# An antibody Fv against a biotin-binding subunit from Fervidicoccus fontis

The starting design was an antibody Fv seated against a strand and the adjoining loops of its target, the biotin-binding subunit of a carboxyl transferase from Fervidicoccus fontis. All structures and binding effects described here were model predictions, and experiments might show otherwise.

Target sequence, possibly a single domain of the protein: MVVVTSKVPGKIVDILVKDGDEVKKNQVLLKIESMKMIIETRSPKDGKVEKIFVSKGDFVQKDKPLLEIS

Starting design: VH: QVQLVQSGAEVKKPGASVKVSCKASGYTSTDASINWVRQAPGQGLEWMGWISGYNGKTNYAQKVQGRVTMTADTSTSTAYMDLRSLRSDDTAVYYCARAGQVDDDEYIFALHVWGQGTTVTVSS VL: DIVMTQTPLSLSVTPGQPASISCKSSQSLYNEFFPNLLYWYLQKPGQPPQLLIYEVSNRASGVPDRFSGSGSGTDFTLKISRVEAEDVGIYYCMQASDAHDTFGQGTKVEIK

A model of the two together, with the target as the first chain:
């Protein structure tokens, strides 16, 4: 079980997965608009999305929990 | 690891143009930006602008606004900096540098990978 | 553009002695949601610049712990606790807090 956290403060602009989805290492899970960049949040491992803590449009701070991968 | 390899040295006359290439090898990401930084002989670093790997958006330093065009070719992982209407004070080493995520990456906004530099000499 | 001003522009240091470099920004780098996006680079003779410190105080991978950064707002400092021969070169601060990145003028560090 791994909790994926935000590396940057910013606005969630896209969530590309749903609860229950199977994901592969480096698969893009969501995107954060941070100042002058769109930052892709990628899965750290193969696994399954257990829970998504955020919604499109949310502002997140650095280290905010985004989702869990099992 | 990501490496940036730049095109070779150029000698130009005033009024000409130069186009420097910067090819990324290894991992590259669409969320990265390629920055161009130049250094005149004996002088400090001068940021010229960046191009987004995500959407191709550019932002140029005021001093070169109107004379520079930065482009990228995603199919070849190559960024270009085209500087026009060259003057003798454009003589410099031109670096490309990457910002953006990497695997263990706390460096997202840092210029953490640099090309080897391209010497451009503008002389009569 | 945010102007970054380094002092001194040149340092001559006895080996093993400390060095300190100041970097001041023309406006605060504070942002409600971001850390101060202030970076230090070292350009060794004949080489491209290399990242030394990111986000004020964090050492990049492989950077010895004799290097430390501090500061906030407009005032930032790079310290070298014991200068070694391999530390010679030109040190630059850079801000990335707005659309245009800007560098300080550079500080040349040499051994006397």
């Amino acid at each position: 079980m791994v909790v994926v956290t935000s590396k940057v403060p910013g606005k969630i602009v896209d969530i590309l997965v749903k609860d229950g989805d199977e994901v592969k290492k480096n698969q893009v899970l969501l995107k954060i608009e941070s100042m002058k960049m769109i930052i892709e949040t990628r899965s750290p491992k193969d696994g399954k999305v257990e829970k998504i803590f955020v919604s499109k449009g949310d502002f997140v701070q650095k280290d905010k929990p985004l989702l869990e991968i099992s | 690891q990501v490496q940036l390899v730049q095109s070779g040295a150029e000698v130009k006359k005033p009024g000409a143009s130069v186009k420097v290439s910067c090819k990324a090898s290894g991992y590259t990401s669409t969320d990265a930006s390629i920055n161009w930084v130049r250094q005149a002989p004996g002088q400090g670093l001068e940021w010229m602008g960046w191009i987004s790997g995500y959407n191709g958006k550019t932002n140029y330093a005021q001093k070169v606004q109107g004379r520079v065009t930065m482009t990228a070719d995603t199919s070849t992982s190559t960024a270009y900096m085209d500087l026009r209407s060259l003057r003798s004070d454009d003589t410099a080493v031109y670096y490309c540098a990457r910002a953006g995520q990497v695997d263990d990456d706390e460096y997202i906004f840092a210029l953490h990978v640099w090309g080897q530099g391209t010497t451009v000499t503008v002389s009569s | 553009d945010i102007v970054m001003t380094q002092t001194p522009l040149s340092l001559s240091v006895t080996p093993g002695q400390p060095a300190s470099i100041s970097c001041k920004s023309s406006q605060s780098l504070y942002n409600e949601f971001f850390p101060n996006l202030l970076y230090w680079y070292l350009q060794k003779p004949g080489q491209p610049p290399q990242l030394l410190i990111y986000e004020v105080s964090n050492r990049a991978s492989g950077v010895p712990d004799r290097f430390s950064g501090s500061g906030s707002g407009t005032d930032f400092t790079l310290k070298i606790s014991r200068v070694e021969a391999e530390d010679v070169g030109i040190y630059y601060c850079m801000q990335a807090s707005d659309a245009h990145d800007t560098f300080g003028q550079g500080t040349k560090v040499e051994i006397k």

Binder residues carry the prefix H: (heavy chain) or L: (light chain), and target residues carry none. Numbering is sequential along each chain.

The heavy chain covered the target strand from Met37 to Glu40. H:Asp31 and H:Tyr54 rested against Ile38, while CDR-H3 touched Ser34, Met37 and Ile39 and paired H:Asp105 with Lys7. In the loop preceding that strand, Lys36 lay against H:Trp50 and formed a salt bridge with L:Asp101. CDR-L1 covered Pro9, Met35 and Phe59.

## Aromatic and acidic contacts

The first mutant, H:tyrosine 54 to arginine with L:glutamate 55 to proline, showed a loss in predicted affinity against its parent, the best design so far. H:Tyr54 had lain on Ile38, whereas L:Glu55 had no stable contact. The mutant could not be placed reliably on the target. A charged side chain may have suited Ile38 poorly, or proline may have distorted CDR-L2.

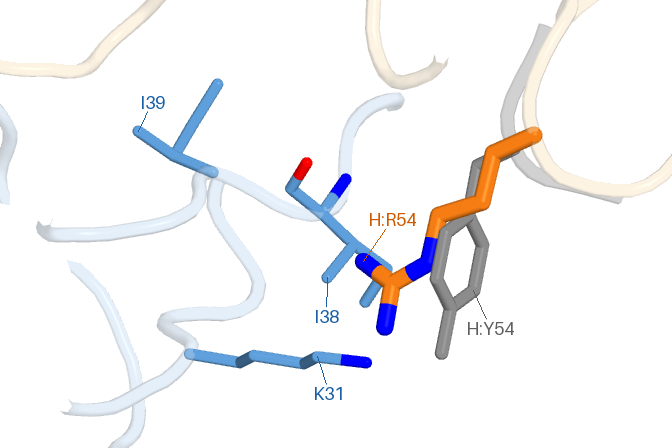
H:tyrosine 54 to arginine, laid onto the parent's pose near Lys31, Ile38 and Ile39, with the old side chain gray, the new one orange and target residues blue. These views use one predicted model apiece and draw its polar contacts as dashes; the text follows the consensus of the predictions, so the two can differ.

For L:phenylalanine 33 to isoleucine with L:phenylalanine 34 to tyrosine, the computed verdict was an equivalent binder. L:Ile33 kept the contact with Pro9 but no longer reached Phe59. L:Tyr34 stayed on Pro9 and Met35, adding hydrogen bonds to Ser34 and the Met35 backbone. Gains and losses may have canceled, and the parent was retained.

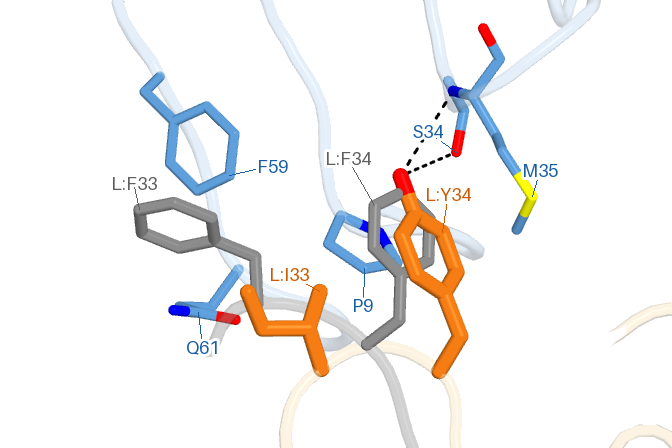
L:phenylalanine 33 to isoleucine and L:phenylalanine 34 to tyrosine, with Pro9, Ser34, Met35 and Phe59.

Following H:aspartate 31 to glutamate and L:aspartate 101 to serine, predicted binding was reduced. No dependable pose emerged. Glutamate preserved a negative charge that had sat close to Glu40, and serine could not replace the salt bridge to Lys36. Either mutation could have been responsible.

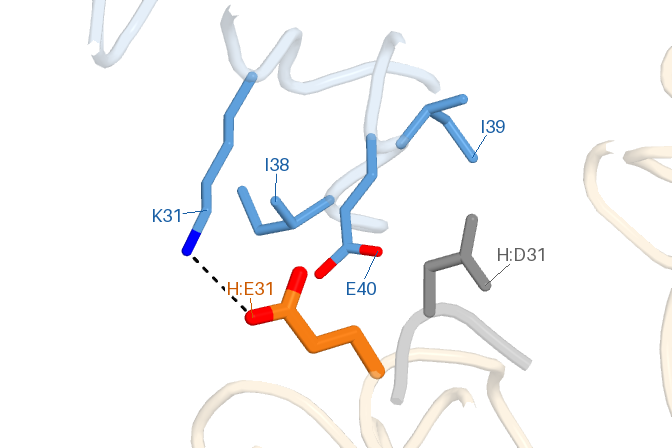
H:aspartate 31 to glutamate, with Lys31, Ile38, Ile39 and Glu40.

For L:phenylalanine 33 to isoleucine with L:phenylalanine 34 to leucine, the prediction was weaker binding. The pose was uncertain, but this mutant differed from the earlier CDR-L1 mutant only in having leucine instead of tyrosine. That comparison suggested that Pro9 and Met35 were better served by an aromatic ring at L:34, since flat rings pack well against both proline and methionine.

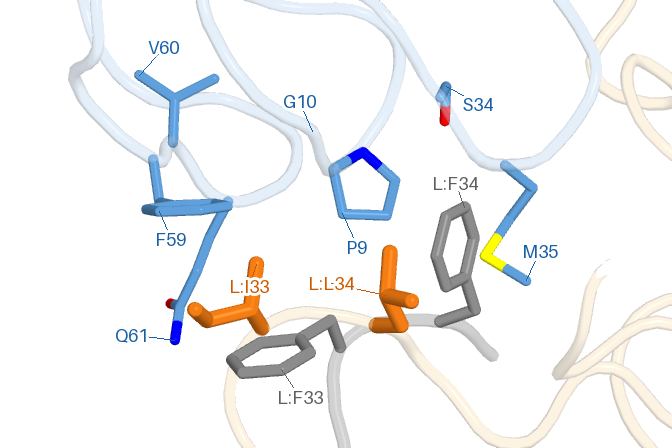
L:phenylalanine 33 to isoleucine and L:phenylalanine 34 to leucine, with Pro9, Met35 and Phe59.

## Around target Met35 and Lys36

The mutant carrying H:serine 33 to threonine and L:aspartate 101 to proline showed essentially no change in predicted affinity. H:Thr33 settled against Met37, which serine had only grazed, while proline gave up the salt bridge to Lys36. Elsewhere, H:Phe109 gained Val8 and H:Gln101 released Ile39 and Glu40. The bridge was dispensable in this setting, perhaps because new packing compensated. Neither mutation was kept.

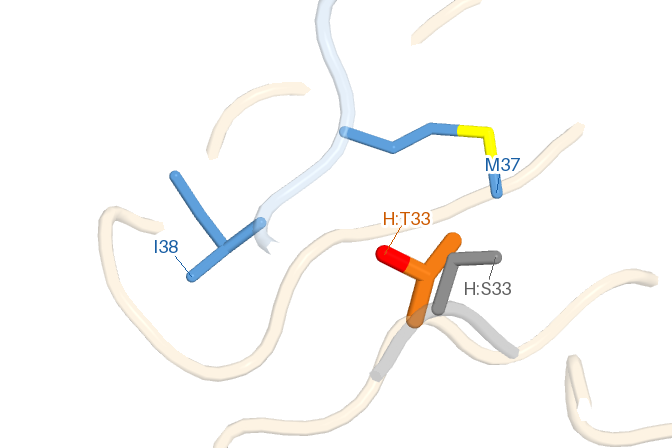
H:serine 33 to threonine beside Met37 and Ile38, with the parent laid onto the new pose.

For L:leucine 37 to phenylalanine with L:aspartate 101 to lysine, the computed verdict was an impaired binder. The original residues had contacted Met35 and Lys36, respectively, and the mutant had no reliable placement. Unlike proline, lysine would be expected to repel Lys36, although the larger ring might also have crowded Met35.

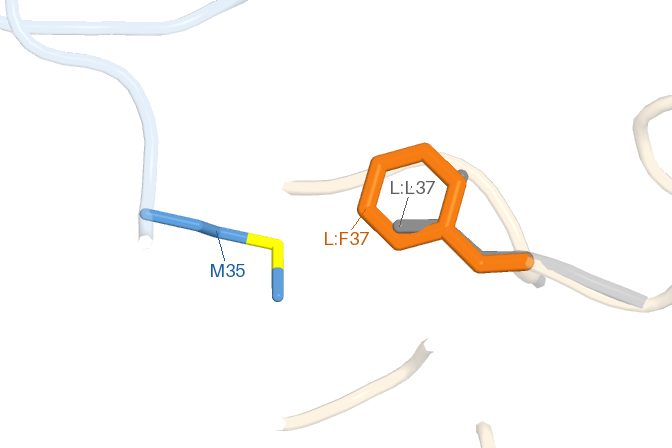
L:leucine 37 to phenylalanine beside Met35, laid onto the parent's pose.

Following L:leucine 37 to methionine and L:alanine 96 to aspartate, predicted binding was enhanced. L:Met37 lost leucine's contact with Met35, but L:Asp96 formed a salt bridge with Lys36, which alanine had scarcely reached. The pose shifted, and the backbones of H:Asp31 and H:Ser33 hydrogen-bonded to those of Ile38 and Lys36, respectively. H:Asp31 also escaped the nearby charge of Glu40, while H:Gln101 lost its contacts. The new bridge plausibly drove the gain, though neither mutation was tested alone. This mutant became the parent.

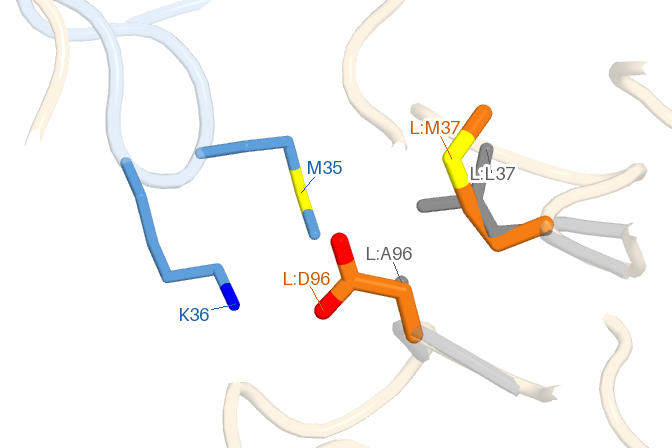
L:alanine 96 to aspartate and L:leucine 37 to methionine near Met35 and Lys36, with the previous parent laid onto the new pose.

For H:tryptophan 50 to isoleucine with L:aspartate 101 to phenylalanine, the prediction was reduced binding. Both new side chains touched Lys36, but the lysine lost its salt bridge to L:101, its hydrogen bond to H:Asn35 and its packing with H:Ser33. Nonpolar contact was apparently a poor substitute for the combination of a broad ring and polar partners.

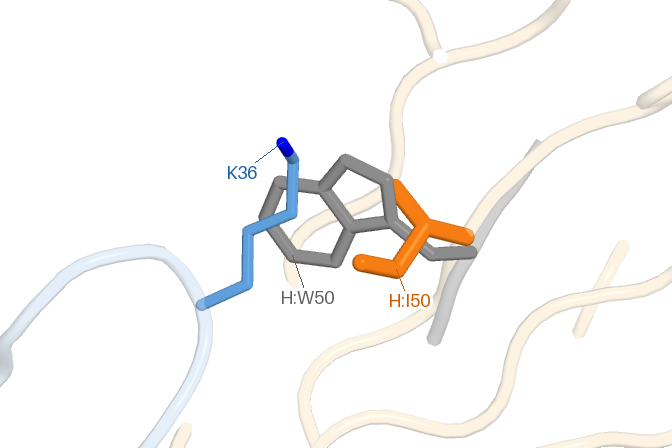
H:tryptophan 50 to isoleucine beside Lys36.

## Along the strand from Met37 to Glu40

The mutant with H:threonine 30 to tyrosine and H:tyrosine 54 to methionine had about the same predicted affinity as the parent. H:Tyr30 lost threonine's contact with Met37. H:Met54 held on to Ile38 and touched Glu40, giving up Val13 and a hydrogen bond to Asp14. The backbone bonds from CDR-H1 also disappeared. The contacts did not explain why these losses cost so little, and the parent stayed.

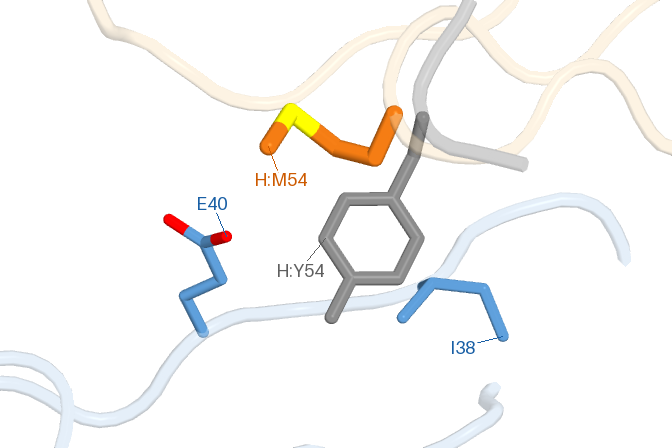
H:tyrosine 54 to methionine beside Ile38 and Glu40, with the parent laid onto the new pose.

H:tryptophan 50 to tyrosine with H:phenylalanine 109 to valine was predicted to give an impaired binder. H:Trp50 had flanked Lys36, and H:Phe109 had spread across Ser34, Met35, Met37 and Ile39. With both side chains smaller, no trustworthy pose was found. Lost packing was a likely cause, but it could not be assigned to one position.

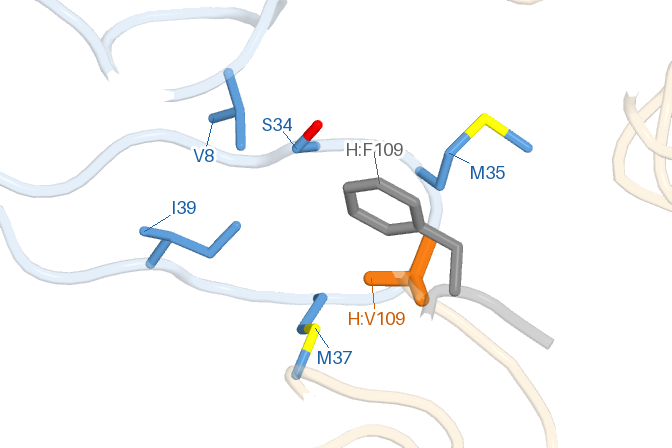
H:phenylalanine 109 to valine, laid onto the parent's pose among Val8, Ser34, Met35, Met37 and Ile39.

Following H:serine 29 to leucine and L:alanine 99 to arginine, predicted binding was essentially unaltered. Both original residues were marginal to the interface. Leucine found no lasting contact, and arginine only brushed Met35. A new salt bridge between H:Lys57 and Glu33 may have helped offset the loss of CDR-H1 contacts with Met37 and Ile38. The mutations were not carried forward.

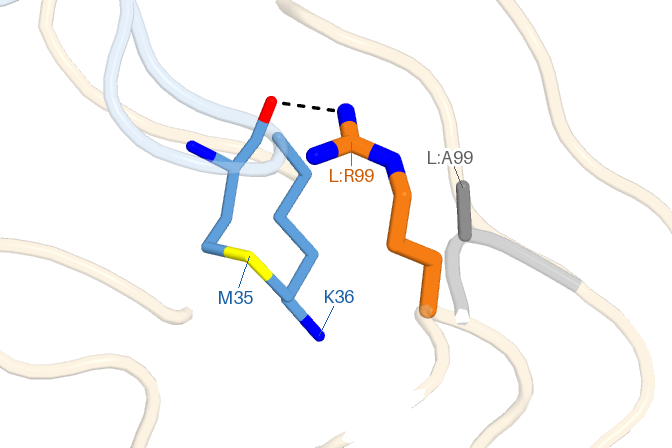
L:alanine 99 to arginine near Met35 and Lys36.

For H:alanine 32 to tyrosine with H:alanine 99 to threonine, the prediction was stronger binding. H:Ala99 had touched only Met37, whereas threonine reached Lys36 as well. H:Tyr32, like the alanine before it, made only glancing contact. H:Asn35 now packed against Lys36, H:Phe109 reached Val8 and H:Lys57 paired with Glu33, although some contacts were lost, including the backbone bond from H:Ser33. Closer filling around Lys36 may have explained the gain. Both mutations passed into the parent.

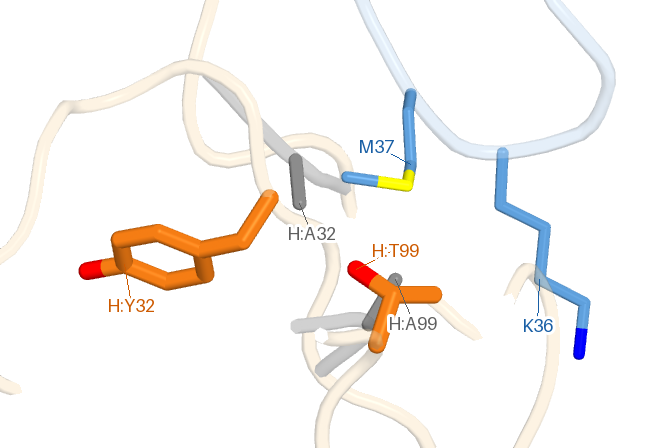
H:alanine 99 to threonine and H:alanine 32 to tyrosine, with Lys36 and Met37.

The mutant carrying H:aspartate 31 to leucine and H:serine 52 to leucine showed a large gain in predicted affinity. H:Leu31 kept the backbone hydrogen bond to Ile38 and added packing against Ile38 and Glu40. Where H:Ser52 had made no stable contact, leucine lay across Lys36, Met37 and Ile38. The backbone bond from H:Ser33 to Lys36 also returned. Together the leucines probably buried more of the strand's nonpolar surface and sheltered its backbone bonds from water, and removing an acid near Glu40 may have helped. This mutant became the parent.

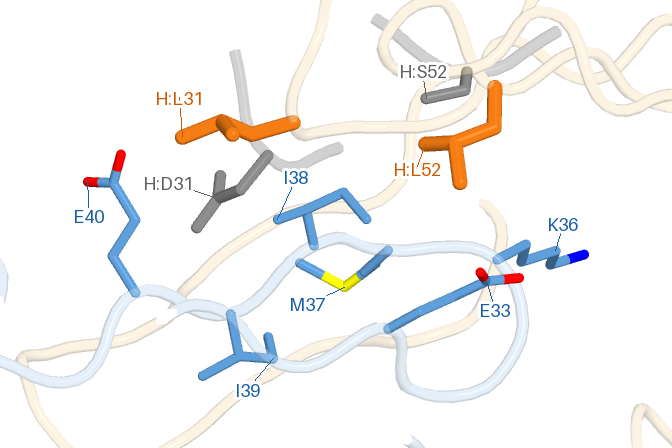
H:aspartate 31 to leucine and H:serine 52 to leucine, with Lys36, Met37, Ile38 and Glu40.

## CDR-H3 and its neighbors

For H:glutamine 101 to serine with L:aspartate 98 to glutamine, the computed verdict was an equivalent binder. Neither original residue engaged the target steadily in this parent, and of the replacements only L:Gln98 grazed Met35. The salt bridge from H:Asp105 to Lys7 disappeared without evident cost. The parent was retained.

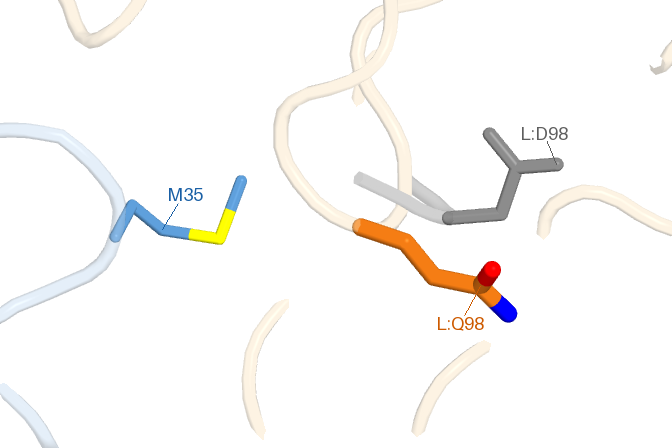
L:aspartate 98 to glutamine near Met35.

Following H:phenylalanine 109 to tyrosine and H:leucine 111 to methionine, predicted binding was about the same. Tyrosine preserved the ring's packing against Ser34, Met35 and Met37 and added a hydrogen bond to Ser34. Methionine lost leucine's faint contact with Lys36. Any benefit may have been balanced by H:Ser33 losing its backbone bond and H:Leu52 leaving Met37. Neither mutation was kept.

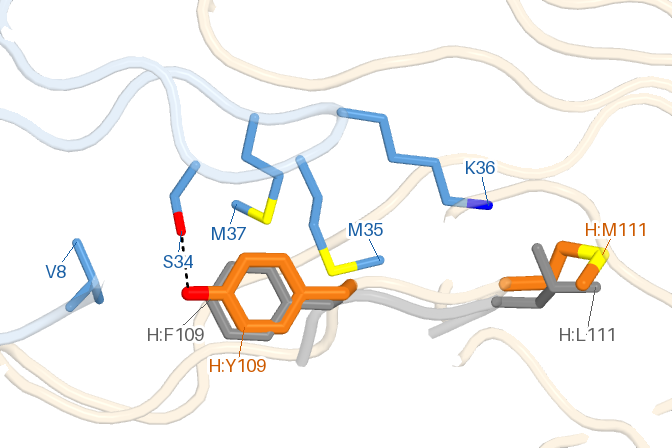
H:phenylalanine 109 to tyrosine and H:leucine 111 to methionine, with Ser34, Met35, Lys36 and Met37.

For H:threonine 99 to leucine with H:alanine 110 to glycine, the prediction was reduced binding. Leucine touched Lys36 and Met37 as threonine had, and glycine lost alanine's slight contact with Lys36. Meanwhile, H:Leu52 came away from both Lys36 and Met37. The bulkier residue at H:99 may have displaced them, or glycine may have loosened CDR-H3.

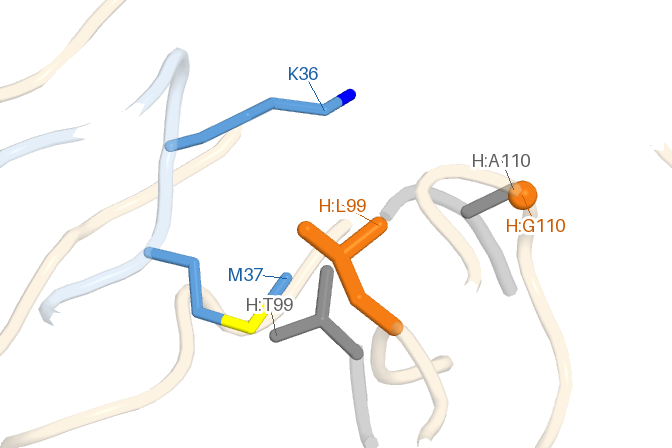
H:threonine 99 to leucine and H:alanine 110 to glycine, with Lys36 and Met37.

The mutant with H:serine 33 to tryptophan and H:alanine 110 to glutamine showed a large loss in predicted affinity. H:Ser33 had fitted closely against Lys36 and hydrogen-bonded to its backbone, and H:Ala110 had bordered the same lysine. The mutant could not be placed with confidence. Threonine at H:33 had been tolerated in an earlier parent, so crowding by one or both of these much larger side chains seemed likely.

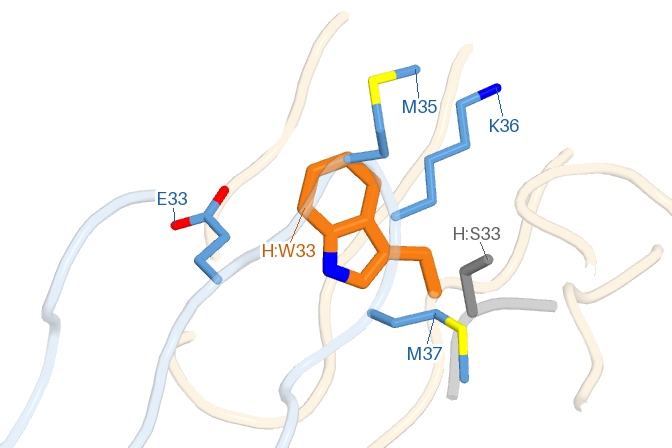
H:serine 33 to tryptophan, with Glu33, Met35, Lys36 and Met37.

For H:tyrosine 54 to glutamine with H:aspartate 105 to serine, the computed verdict was an impaired binder. Glutamine retained Ile38 but lost the ring's contacts with Val13 and Lys31. Serine still touched Lys7, without the salt bridge. Because that bridge had earlier vanished at little cost, the change at H:54 was the likelier cause, though it was not isolated.

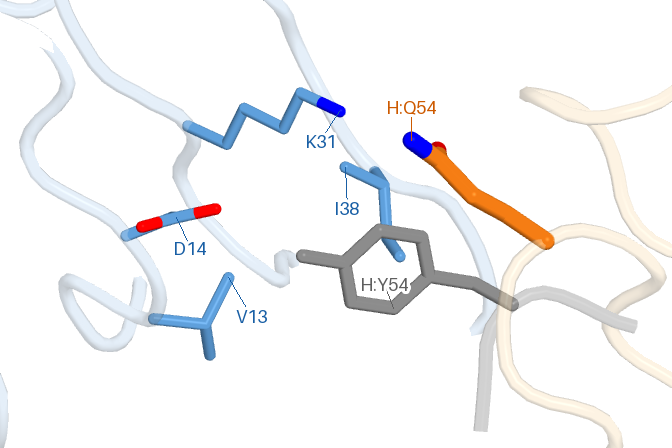
H:tyrosine 54 to glutamine, with Val13, Asp14, Lys31 and Ile38.

## The whole interface

The best design combined L:leucine 37 to methionine, L:alanine 96 to aspartate, H:alanine 32 to tyrosine, H:alanine 99 to threonine, H:aspartate 31 to leucine and H:serine 52 to leucine. It was predicted to bind far better than the starting design, and its interface was modeled with confidence.

Final design: VH: QVQLVQSGAEVKKPGASVKVSCKASGYTSTLYSINWVRQAPGQGLEWMGWILGYNGKTNYAQKVQGRVTMTADTSTSTAYMDLRSLRSDDTAVYYCARTGQVDDDEYIFALHVWGQGTTVTVSS VL: DIVMTQTPLSLSVTPGQPASISCKSSQSLYNEFFPNMLYWYLQKPGQPPQLLIYEVSNRASGVPDRFSGSGSGTDFTLKISRVEAEDVGIYYCMQDSDAHDTFGQGTKVEIK

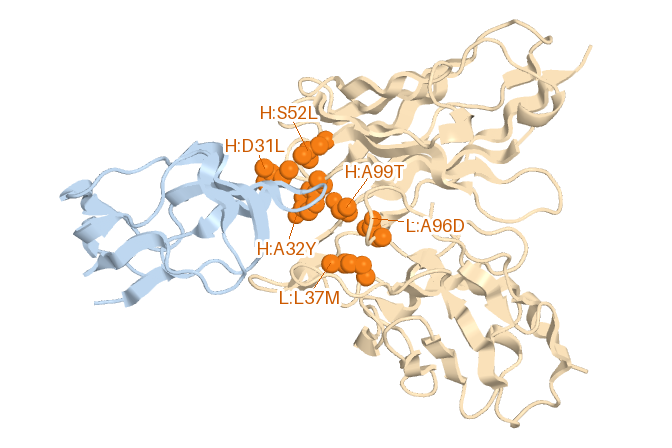
The final complex, with the target pale blue, the binder pale orange and side chains that differ from the start as orange spheres.

## What the target wants from a binder

The predictions favored enclosing Lys36, with L:Asp96 and L:Asp101 meeting its charge, H:Asn35 offering a hydrogen bond, and H:Trp50 and H:Thr99 packed alongside. Along the adjoining strand, they favored leucines at H:31 and H:52, accompanied by backbone hydrogen bonds from CDR-H1 to Lys36 and Ile38.

Phenylalanine or tyrosine suited L:34, over Pro9 and Met35, and H:109, over Ser34, Met35 and Met37. The mutants with extra hydrogen bonds from tyrosine showed no net predicted gain. At H:54, tyrosine or methionine was acceptable against Ile38.

The predictions disfavored mutants with bulky residues at H:33 and H:110, lysine or phenylalanine at L:101, a smaller residue at H:50, arginine or glutamine at H:54, or no ring at L:34 or H:109. Because mutations came in pairs, most of these preferences remained inferences. Overall, the favored binder gave Lys36 acidic partners without crowding it and covered Met37 and Ile38 with nonpolar side chains.